Student: Here is a starting design, an 85-residue minibinder: RRNRRRALRLFLRFLRAIHQDFILLVLNAYSTFRAKAAAQGGPESEEEYYKFQKLALELIQISNEAYKKAQRQAYRKAREEEENQ
Its target is a transcriptional regulator from Companilactobacillus sp.: MIELSKRKLAYLEELYSDYTNINNLIATRVLELDHPWKQTDENIGGGRSSHISRPQEEIVIKRENDIRLQWLLKLQVAGDKAVEQFTDEQQRMYELKYLSNDYYDWEIVGDIMGCSHTSIYRKRYKFLELLGKQIGYC

In silico complex, binder last:
């Protein structure tokens, strides 16, 4: 069993945050791959003959090769699996920490749940571990 | 007790399915619009295509915020029902 480092725990918190917006992140990347969001100059040398070749095969290959999009799709699956495994307590932690727009730190989440600060950080570790297991951190 | 927990899970899956279907609808509508416009000599500037991309993303963001809100309300309602026993 591999223990999670402090940096991995912090990153897992970012991943849970991304997961709450995962479909938006995926859609944004899909649209960026089809039509770049902010294109400065799209060519290097003006006046060259251009070739228009954007068949559906090129779009599919571009999406399959895009490291960012493929990661987001894996995160979506990992997050779905983690959420399905939540205990009632972990569902409440998820709601308070990530679904509210109050931006509570963990100590405040603990206060709301009636947990000591030591207890909430132990529970935080277990909560983050669920997602960590789905992405291969442990 | 177990029936409430199972009902909550089913409802959350339902909310996720609606959210995902709406996003796919928006993406498909945008893709269809772009393909038709291109085939018919439609909008001539890339800025016009970027405007439609931005509108599609705004709709998706609205759906994401509604999805988050509906999840919070579902969790809260389930917790309140448990307390009323």
């Amino acid at each position: 069993m591999i223990e999670l480092s402090k940096r991995k725990l912090a990153y897992l918190e970012e991943l849970y945050s991304d997961y709450t917006n995962i479909n938006n992140l995926i859609a944004t990347r899909v649209l960026e791959l089809d039509h770049p969001w902010k294109q400065t100059d799209e060519n290097i040398g003006g006046g060259r003959s251009s070739h228009i070749s954007r068949p559906q095969e090129e779009i599919v290959i571009k999406r399959e090769n895009d490291i960012r999009l493929q990661w987001l799709l894996k995160l979506q699956v990992a997050g779905d699996k983690a959420v399905e495994q939540f205990t009632d307590e972990q569902q409440r932690m998820y709601e308070l920490k990530y679904l509210s727009n109050d931006y509570y730190d963990w100590e405040i989440v603990g206060d709301i749940m009636g947990c000591s600060h030591t207890s909430i950080y132990r529970k935080r570790y277990k909560f983050l571990e669920l997602l960590g297991k789905q992405i291969g951190y442990c | 007790r177990r029936n409430r927990r199972r009902a909550l899970r089913l409802f959350l899956r339902f909310l996720r399915a609606i959210h995902q279907d709406f996003i796919l609808l928006v993406l498909n509508a945008y893709s269809t619009f772009r393909a038709k416009a291109a085939a018919q000599g439609g909008p001539e500037s890339e800025e016009e295509y970027y405007k439609f991309q931005k509108l599609a993303l705004e709709l998706i963001q609205i759906s994401n915020e509604a999805y988050k809100k509906a999840q919070r309300q579902a969790y809260r309602k389930a917790r309140e029902e448990e307390e009323n026993q």
How does the binder sit?

Tutor: No binder here has been made or tested; structures and binding effects alike are predictions. Two helices meet the target. On the first, Leu27 and Tyr30 cover target Leu31, and Arg16 forms a salt bridge with target Asp80. On the second, Tyr49 and Tyr50 rest against His35 in a target loop, Gln61, Asn64 and Lys68 hydrogen-bond to target asparagines, and Tyr75 lies across target Gln91, Glu95 and Leu99. This design is our reference until a mutant betters it.

Student: Does binding survive E46D, R76Q and R79Y intact?

Tutor: Yes, it is predicted intact, and the reference stays. Replacing binder Arg79 removes a salt bridge with target Glu95, but also a positive charge beside target Arg92, so the effects may cancel. Binder positions 46 and 76 have little contact to lose.

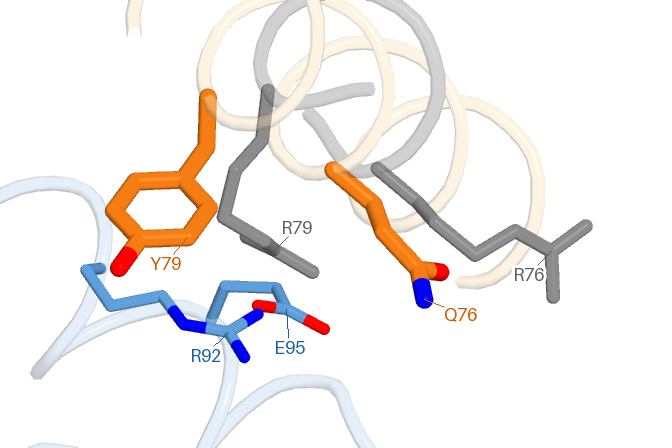
R79Y and R76Q near target Arg92 and Glu95, with old side chains gray, new ones orange and target residues blue. Dashes in these pictures mark polar contacts in a single prediction; a bond that most other predictions lack is treated as absent in the text.

Student: What's the binding verdict on Y30F, S31R and Q61D?

Tutor: Favorable: stronger predicted binding, so this becomes the reference. Binder Phe30 covers target Leu31 without the hydroxyl, Asp61 keeps the hydrogen bond to target Asn24, and Arg31 grazes target Gln56. Binder Glu46 and Tyr49 also gain contact with target Trp37. These modest changes don't single out a responsible swap.

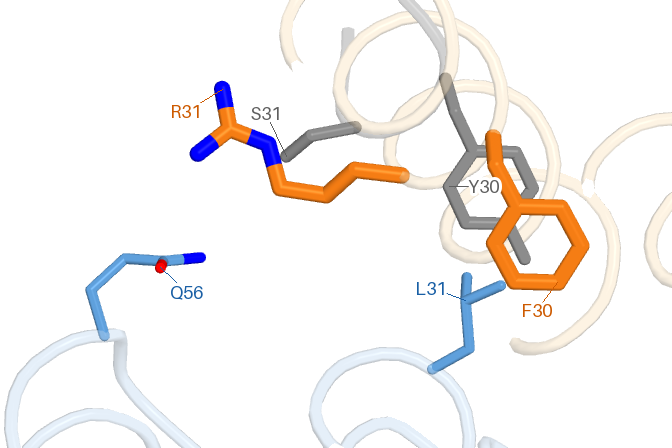
Y30F and S31R with target Leu31 and Gln56.

Student: Evaluate the effect of N64H, Y75R and R76K on affinity.

Tutor: Predicted affinity falls sharply, and the mutant can't be placed reliably, so its contacts are unknown. In the reference, Asn64 hydrogen-bonds to target Asn21, Arg76 pairs with target Glu95, and Tyr75 lies against a target patch including Tyr94 and Leu99. Arginine may be a poor substitute for that ring, though any of the swaps could contribute.

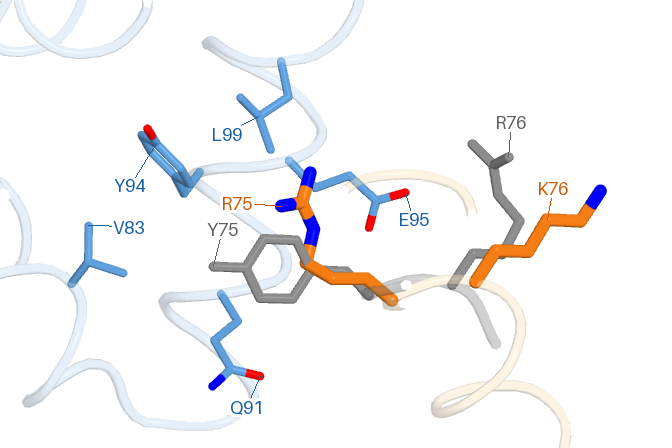
Y75R and R76K laid onto the reference pose, near target Gln91, Tyr94, Glu95 and Leu99.

Student: Does the mutant with R13A, H19F and L57K bind less well than the reference?

Tutor: No, about as well in the prediction, so the reference stands. Binder position 13 loses its salt bridge with target Glu84, position 19 leaves target Asn23, and Lys57 keeps target Thr28 but lets go of Leu31. Those lost contacts appear dispensable here.

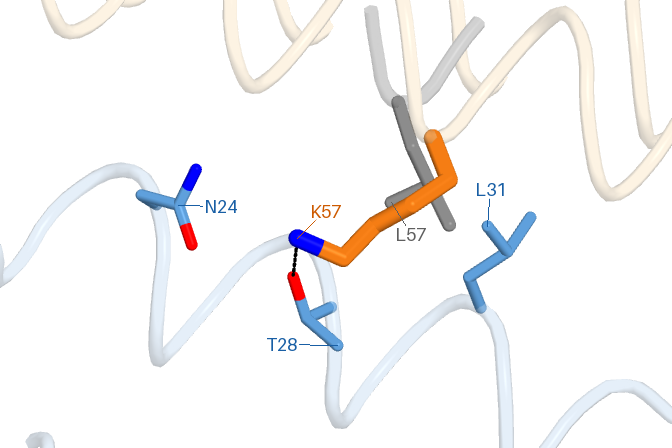
L57K with target Asn24, Thr28 and Leu31.

Student: Does binding come through R9F, Y49I and L57R intact?

Tutor: Yes, and it is predicted to improve, so all three carry forward. Binder Phe9 leans on target Glu84, which arginine only brushes. Ile49 meets target His35 in place of the tyrosine's contacts with Pro36 and Trp37, and Arg57 keeps target Thr28 but not Leu31. Binder Leu27 and Phe30 gain target Val30 and His35, respectively. Perhaps the smaller residue at 49 lets its neighbors settle closer, but no swap is isolated.

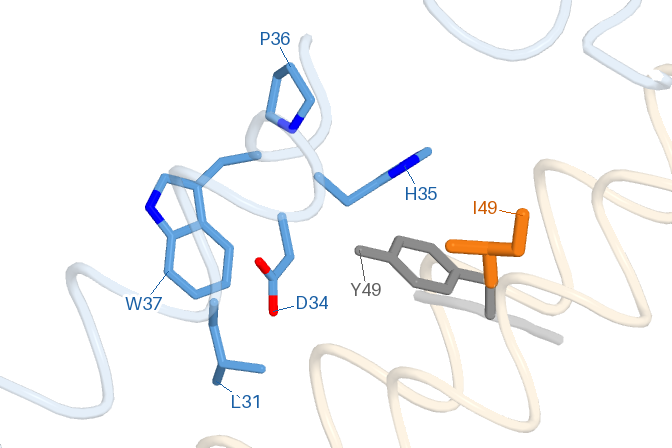
Y49I with target His35, Pro36 and Trp37.

Student: What's the verdict on Q20E, I60L and A78Y?

Tutor: Favorable: computed binding strengthens, making this the reference. Binder Tyr78 hydrogen-bonds to target Asp88, which alanine's side chain cannot do. Glu20 gives up the hydrogen bond to target Asn23, while binder His19 gains one. Leu60 keeps target Ala27 but leaves Asn24. The tyrosine's reach plausibly helps, though the result belongs to the set.

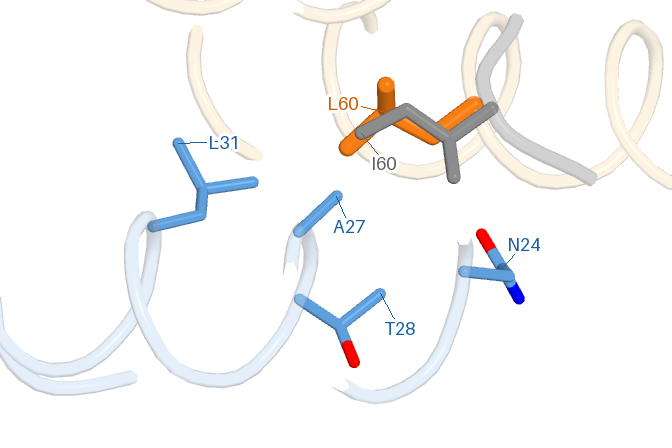
I60L with target Asn24, Ala27, Thr28 and Leu31.

Student: How do R34K, Y50R and E82K affect affinity?

Tutor: No discernible effect is predicted, so they aren't kept. Binder Lys34 reproduces arginine's hydrogen bonds to target Asp34 and His35. Arg50 trades tyrosine's contact with target Lys38 for Trp37 and hydrogen bonds to the loop backbone, and Lys82 replaces a like charge near target Asp88 with a salt bridge. Losses, including the bridge from binder Glu47 to target Lys38, may offset those gains.

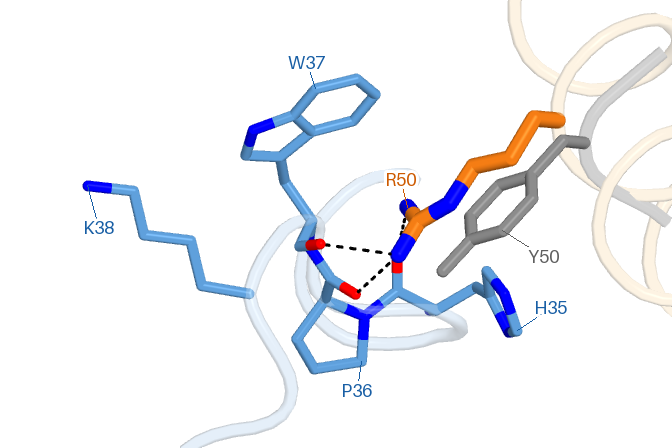
Y50R beside the target loop from His35 to Lys38.

Student: Does the R4L, R34K and Y50R mutant bind less well than the reference?

Tutor: No, it is expected to bind just as well, and the reference is unchanged. Binder position 4 makes no lasting contact as either residue. Lys34 again stands in for arginine, and Arg50 bonds to the target's loop backbone while binder Gln53 and Arg57 lose target Trp37. It looks like an even exchange.

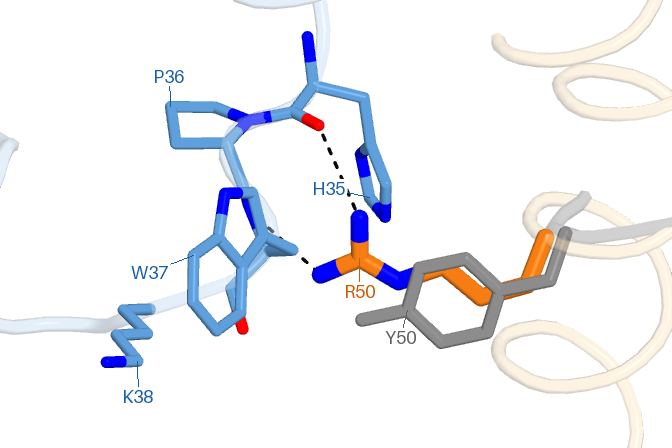
Y50R with target His35, Pro36, Trp37 and Lys38.

Student: Does binding survive K68E, R72K and R79Q intact?

Tutor: No, predicted binding weakens greatly, with no dependable picture of the complex. In the reference, Lys68 hydrogen-bonds to target Asn21, Arg72 lies against target Leu99 and Ser100, and Arg79 bridges to target Asp88 and Glu95. Stripping positive charge from this stretch may hurt. An earlier mutant tolerates R79Y, so losing Arg79 alone is a doubtful explanation.

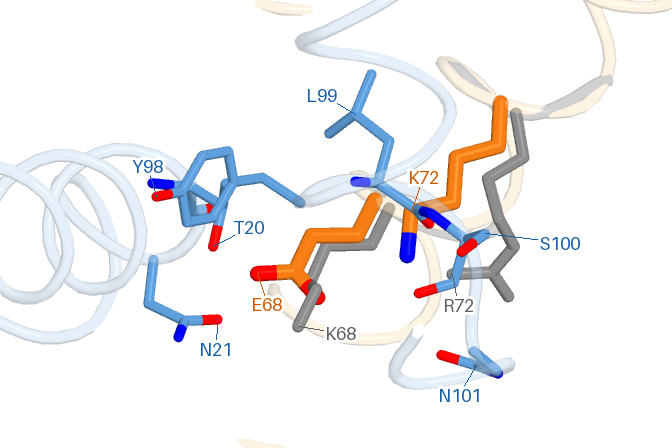
R72K and K68E laid onto the reference pose, near target Asn21, Leu99 and Ser100.

Student: What's the binding verdict on R34K, E47A and Y50R?

Tutor: Indifferent: no real predicted change, and nothing carries forward. Binder Ala47 cannot make glutamate's salt bridge with target Lys38, but that bridge also disappears in the earlier Arg50 mutants, so there may be little left to lose. Lys34 and Arg50 hydrogen-bond to the target much as before.

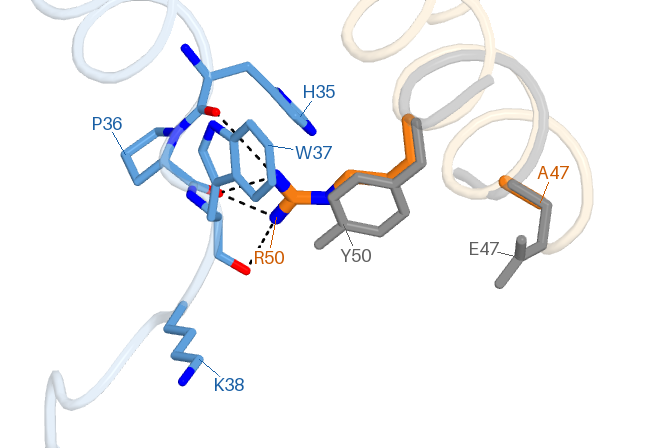
Y50R and E47A with target His35, Trp37 and Lys38.

Student: Evaluate the effect of R34K, Y50R and A66V on affinity.

Tutor: Modelled affinity is about the same, so the reference holds. Binder Lys34 keeps arginine's contacts, and position 66 stays off the interface. Here Arg50 merely skims target Trp37, suggesting that neither its backbone hydrogen bonds nor the tyrosine's packing is essential.

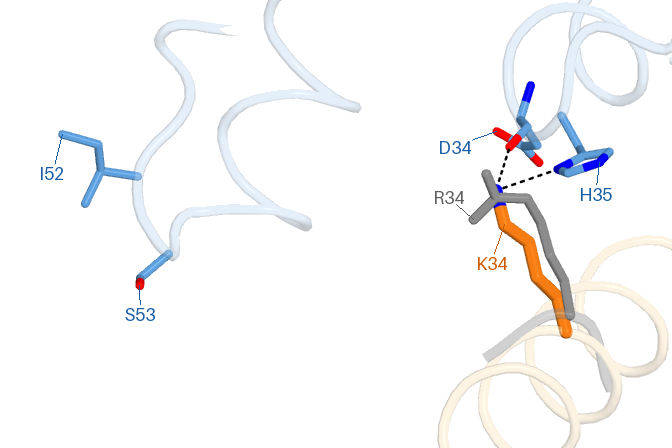
R34K with target Asp34, His35, Ile52 and Ser53.

Student: Does the mutant carrying H19F, Y50R and E82K bind less well?

Tutor: No, it is predicted to match the reference, which stays. Binder Phe19 loses histidine's hydrogen bond and packing with target Asn23, Arg50 bonds to the target's loop backbone, and Lys82 pairs with target Asp88. Once more, an attractive new charge pair comes without a net gain.

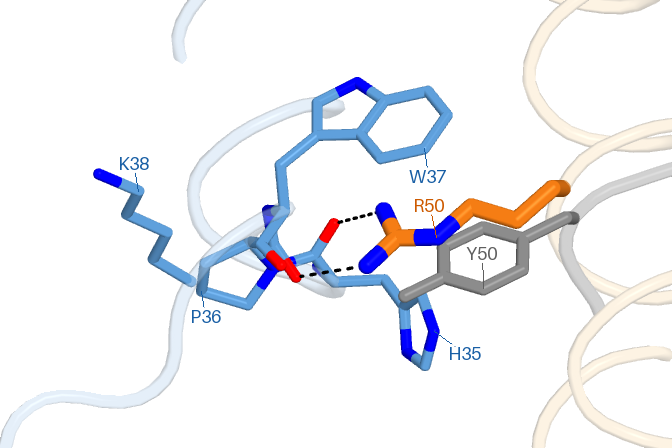
Y50R near target His35, Pro36 and Trp37.

Student: Does binding remain intact with E46H, E47Y and R79H?

Tutor: Yes, computed binding is intact but no better, so we keep the reference. Binder position 46 switches its hydrogen bond from target His35 to Asp41, and Tyr47 loses the bridge to target Lys38. His79 touches target Asp88 and Arg92 without arginine's salt bridges, perhaps compensated by less repulsion from Arg92.

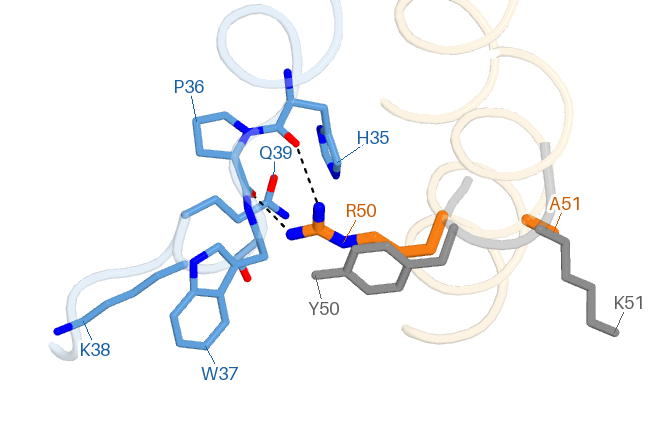
Y50R and K51A with target His35, Trp37 and Lys38.

Student: What's the verdict on F9R, R57P and E82D?

Tutor: Before that, the Y50R, K51A and A70R mutant belongs just ahead of the E46H set: it shows no real predicted change and isn't kept. Binder positions 51 and 70 stay off the target, and Arg50 again trades target Lys38 for Trp37 and the loop backbone.

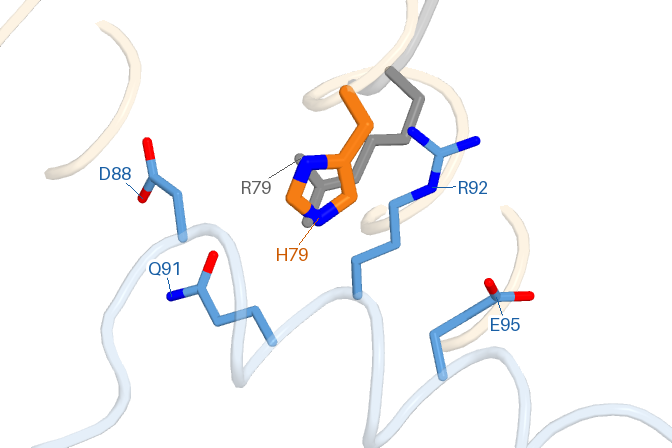
R79H with target Asp88, Gln91, Arg92 and Glu95.

Student: And how do F9R, R57P and E82D affect affinity?

Tutor: Predicted affinity drops steeply. Binder Pro57 loses arginine's contacts with target Thr28 and Trp37. Proline also lacks the backbone NH that a helix needs, so distortion is a plausible cause, though not isolated. Arg9 exchanges phenylalanine's contact with target Gln91 for a salt bridge with Glu84, and Asp82 leaves a negative charge beside target Asp88.

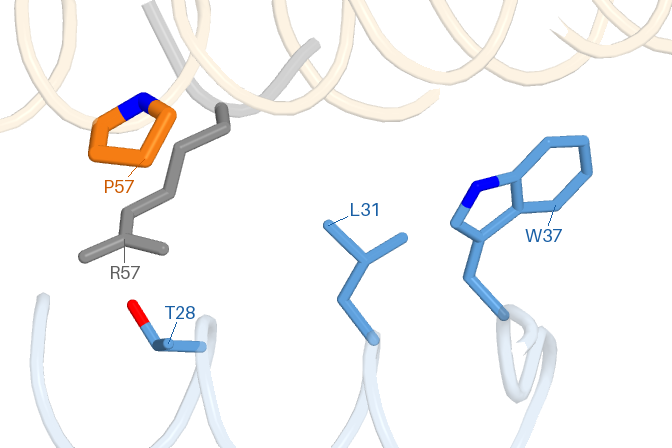
R57P with target Thr28, Leu31 and Trp37.

Student: Does the R16K, R57Y and Y75R mutant bind less well than the reference?

Tutor: Yes, far less well by prediction. Binder Lys16 keeps the bridge to target Asp80 but leaves Gln76, and Tyr57 exchanges target Trp37 for Leu31. Arg75 hydrogen-bonds to target Gln91 but loses the ring's contact with Leu99. Both Y75R mutants fare badly, which suggests this patch prefers an aromatic ring, although each carries other swaps.

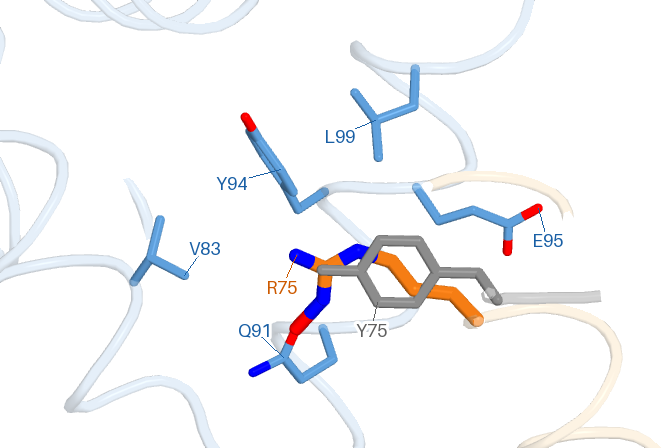
Y75R with target Gln91, Tyr94, Glu95 and Leu99.

Student: Does binding survive L27R, F30Y and A56V intact?

Tutor: No, predicted binding is much weaker. Binder Arg27 loses leucine's contact with target Leu31 and brings positive charge near target Arg63. Val56, though larger than alanine, hardly reaches target Leu31, while Tyr30 keeps phenylalanine's contacts. Disruption of this hydrophobic cluster is the likely reason.

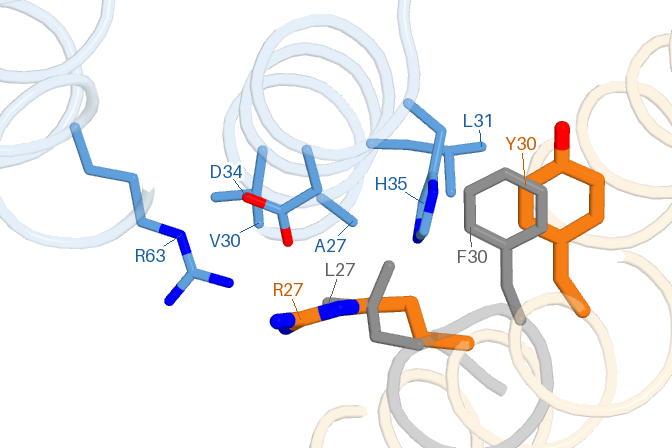
L27R and F30Y with target Val30, Leu31, His35 and Arg63.

Student: Which design comes out best?

Tutor: The one carrying R9F, Q20E, Y30F, S31R, Y49I, L57R, I60L, Q61D and A78Y. It is predicted to bind far better than the start, with a confidently modelled interface.
Its sequence is: RRNRRRALFLFLRFLRAIHEDFILLVLNAFRTFRAKAAAQGGPESEEEIYKFQKLARELLDISNEAYKKAQRQAYRKYREEEENQ

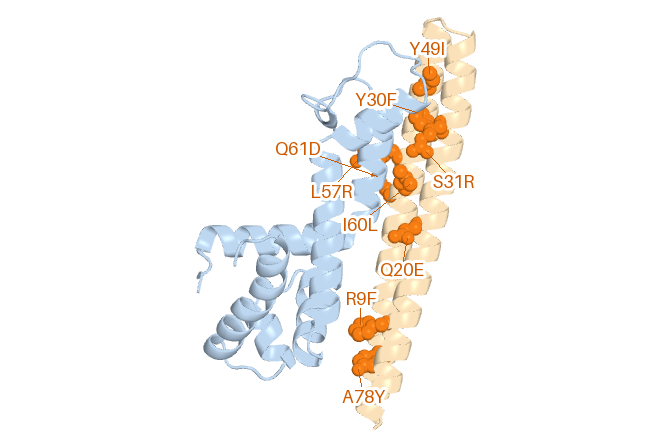
The final complex, target pale blue and binder pale orange, with side chains that differ from the start as orange spheres.

Student: So what does this target want from a binder?

Tutor: The predictions favor nonpolar cover over target Ala27, Val30, Leu31 and His35, supplied by binder Ile23, Leu27, Phe30, Ile49, a small Ala56 and Leu60. Beside that patch, they favor hydrogen-bonding side chains at binder 61, 64 and 68 for target Asn24 and Asn21. Farther along, the best design sets Arg72 and an aromatic Tyr75 against target Leu99, offers Tyr78's hydroxyl to target Asp88, and pairs Arg16 with target Asp80.

Binder positions 19, 46, 47, 50, 79 and 82 appear tolerant, 34 accepts lysine or arginine, and extra salt bridges at the edges bring no reliable gain. Since the swaps come in groups, the warnings are inferences: the predictions favor avoiding charge at binder 27, proline in the helix at 57, arginine in place of the ring at 75, and the combined replacement of Lys68, Arg72 and Arg79 with a more acidic set.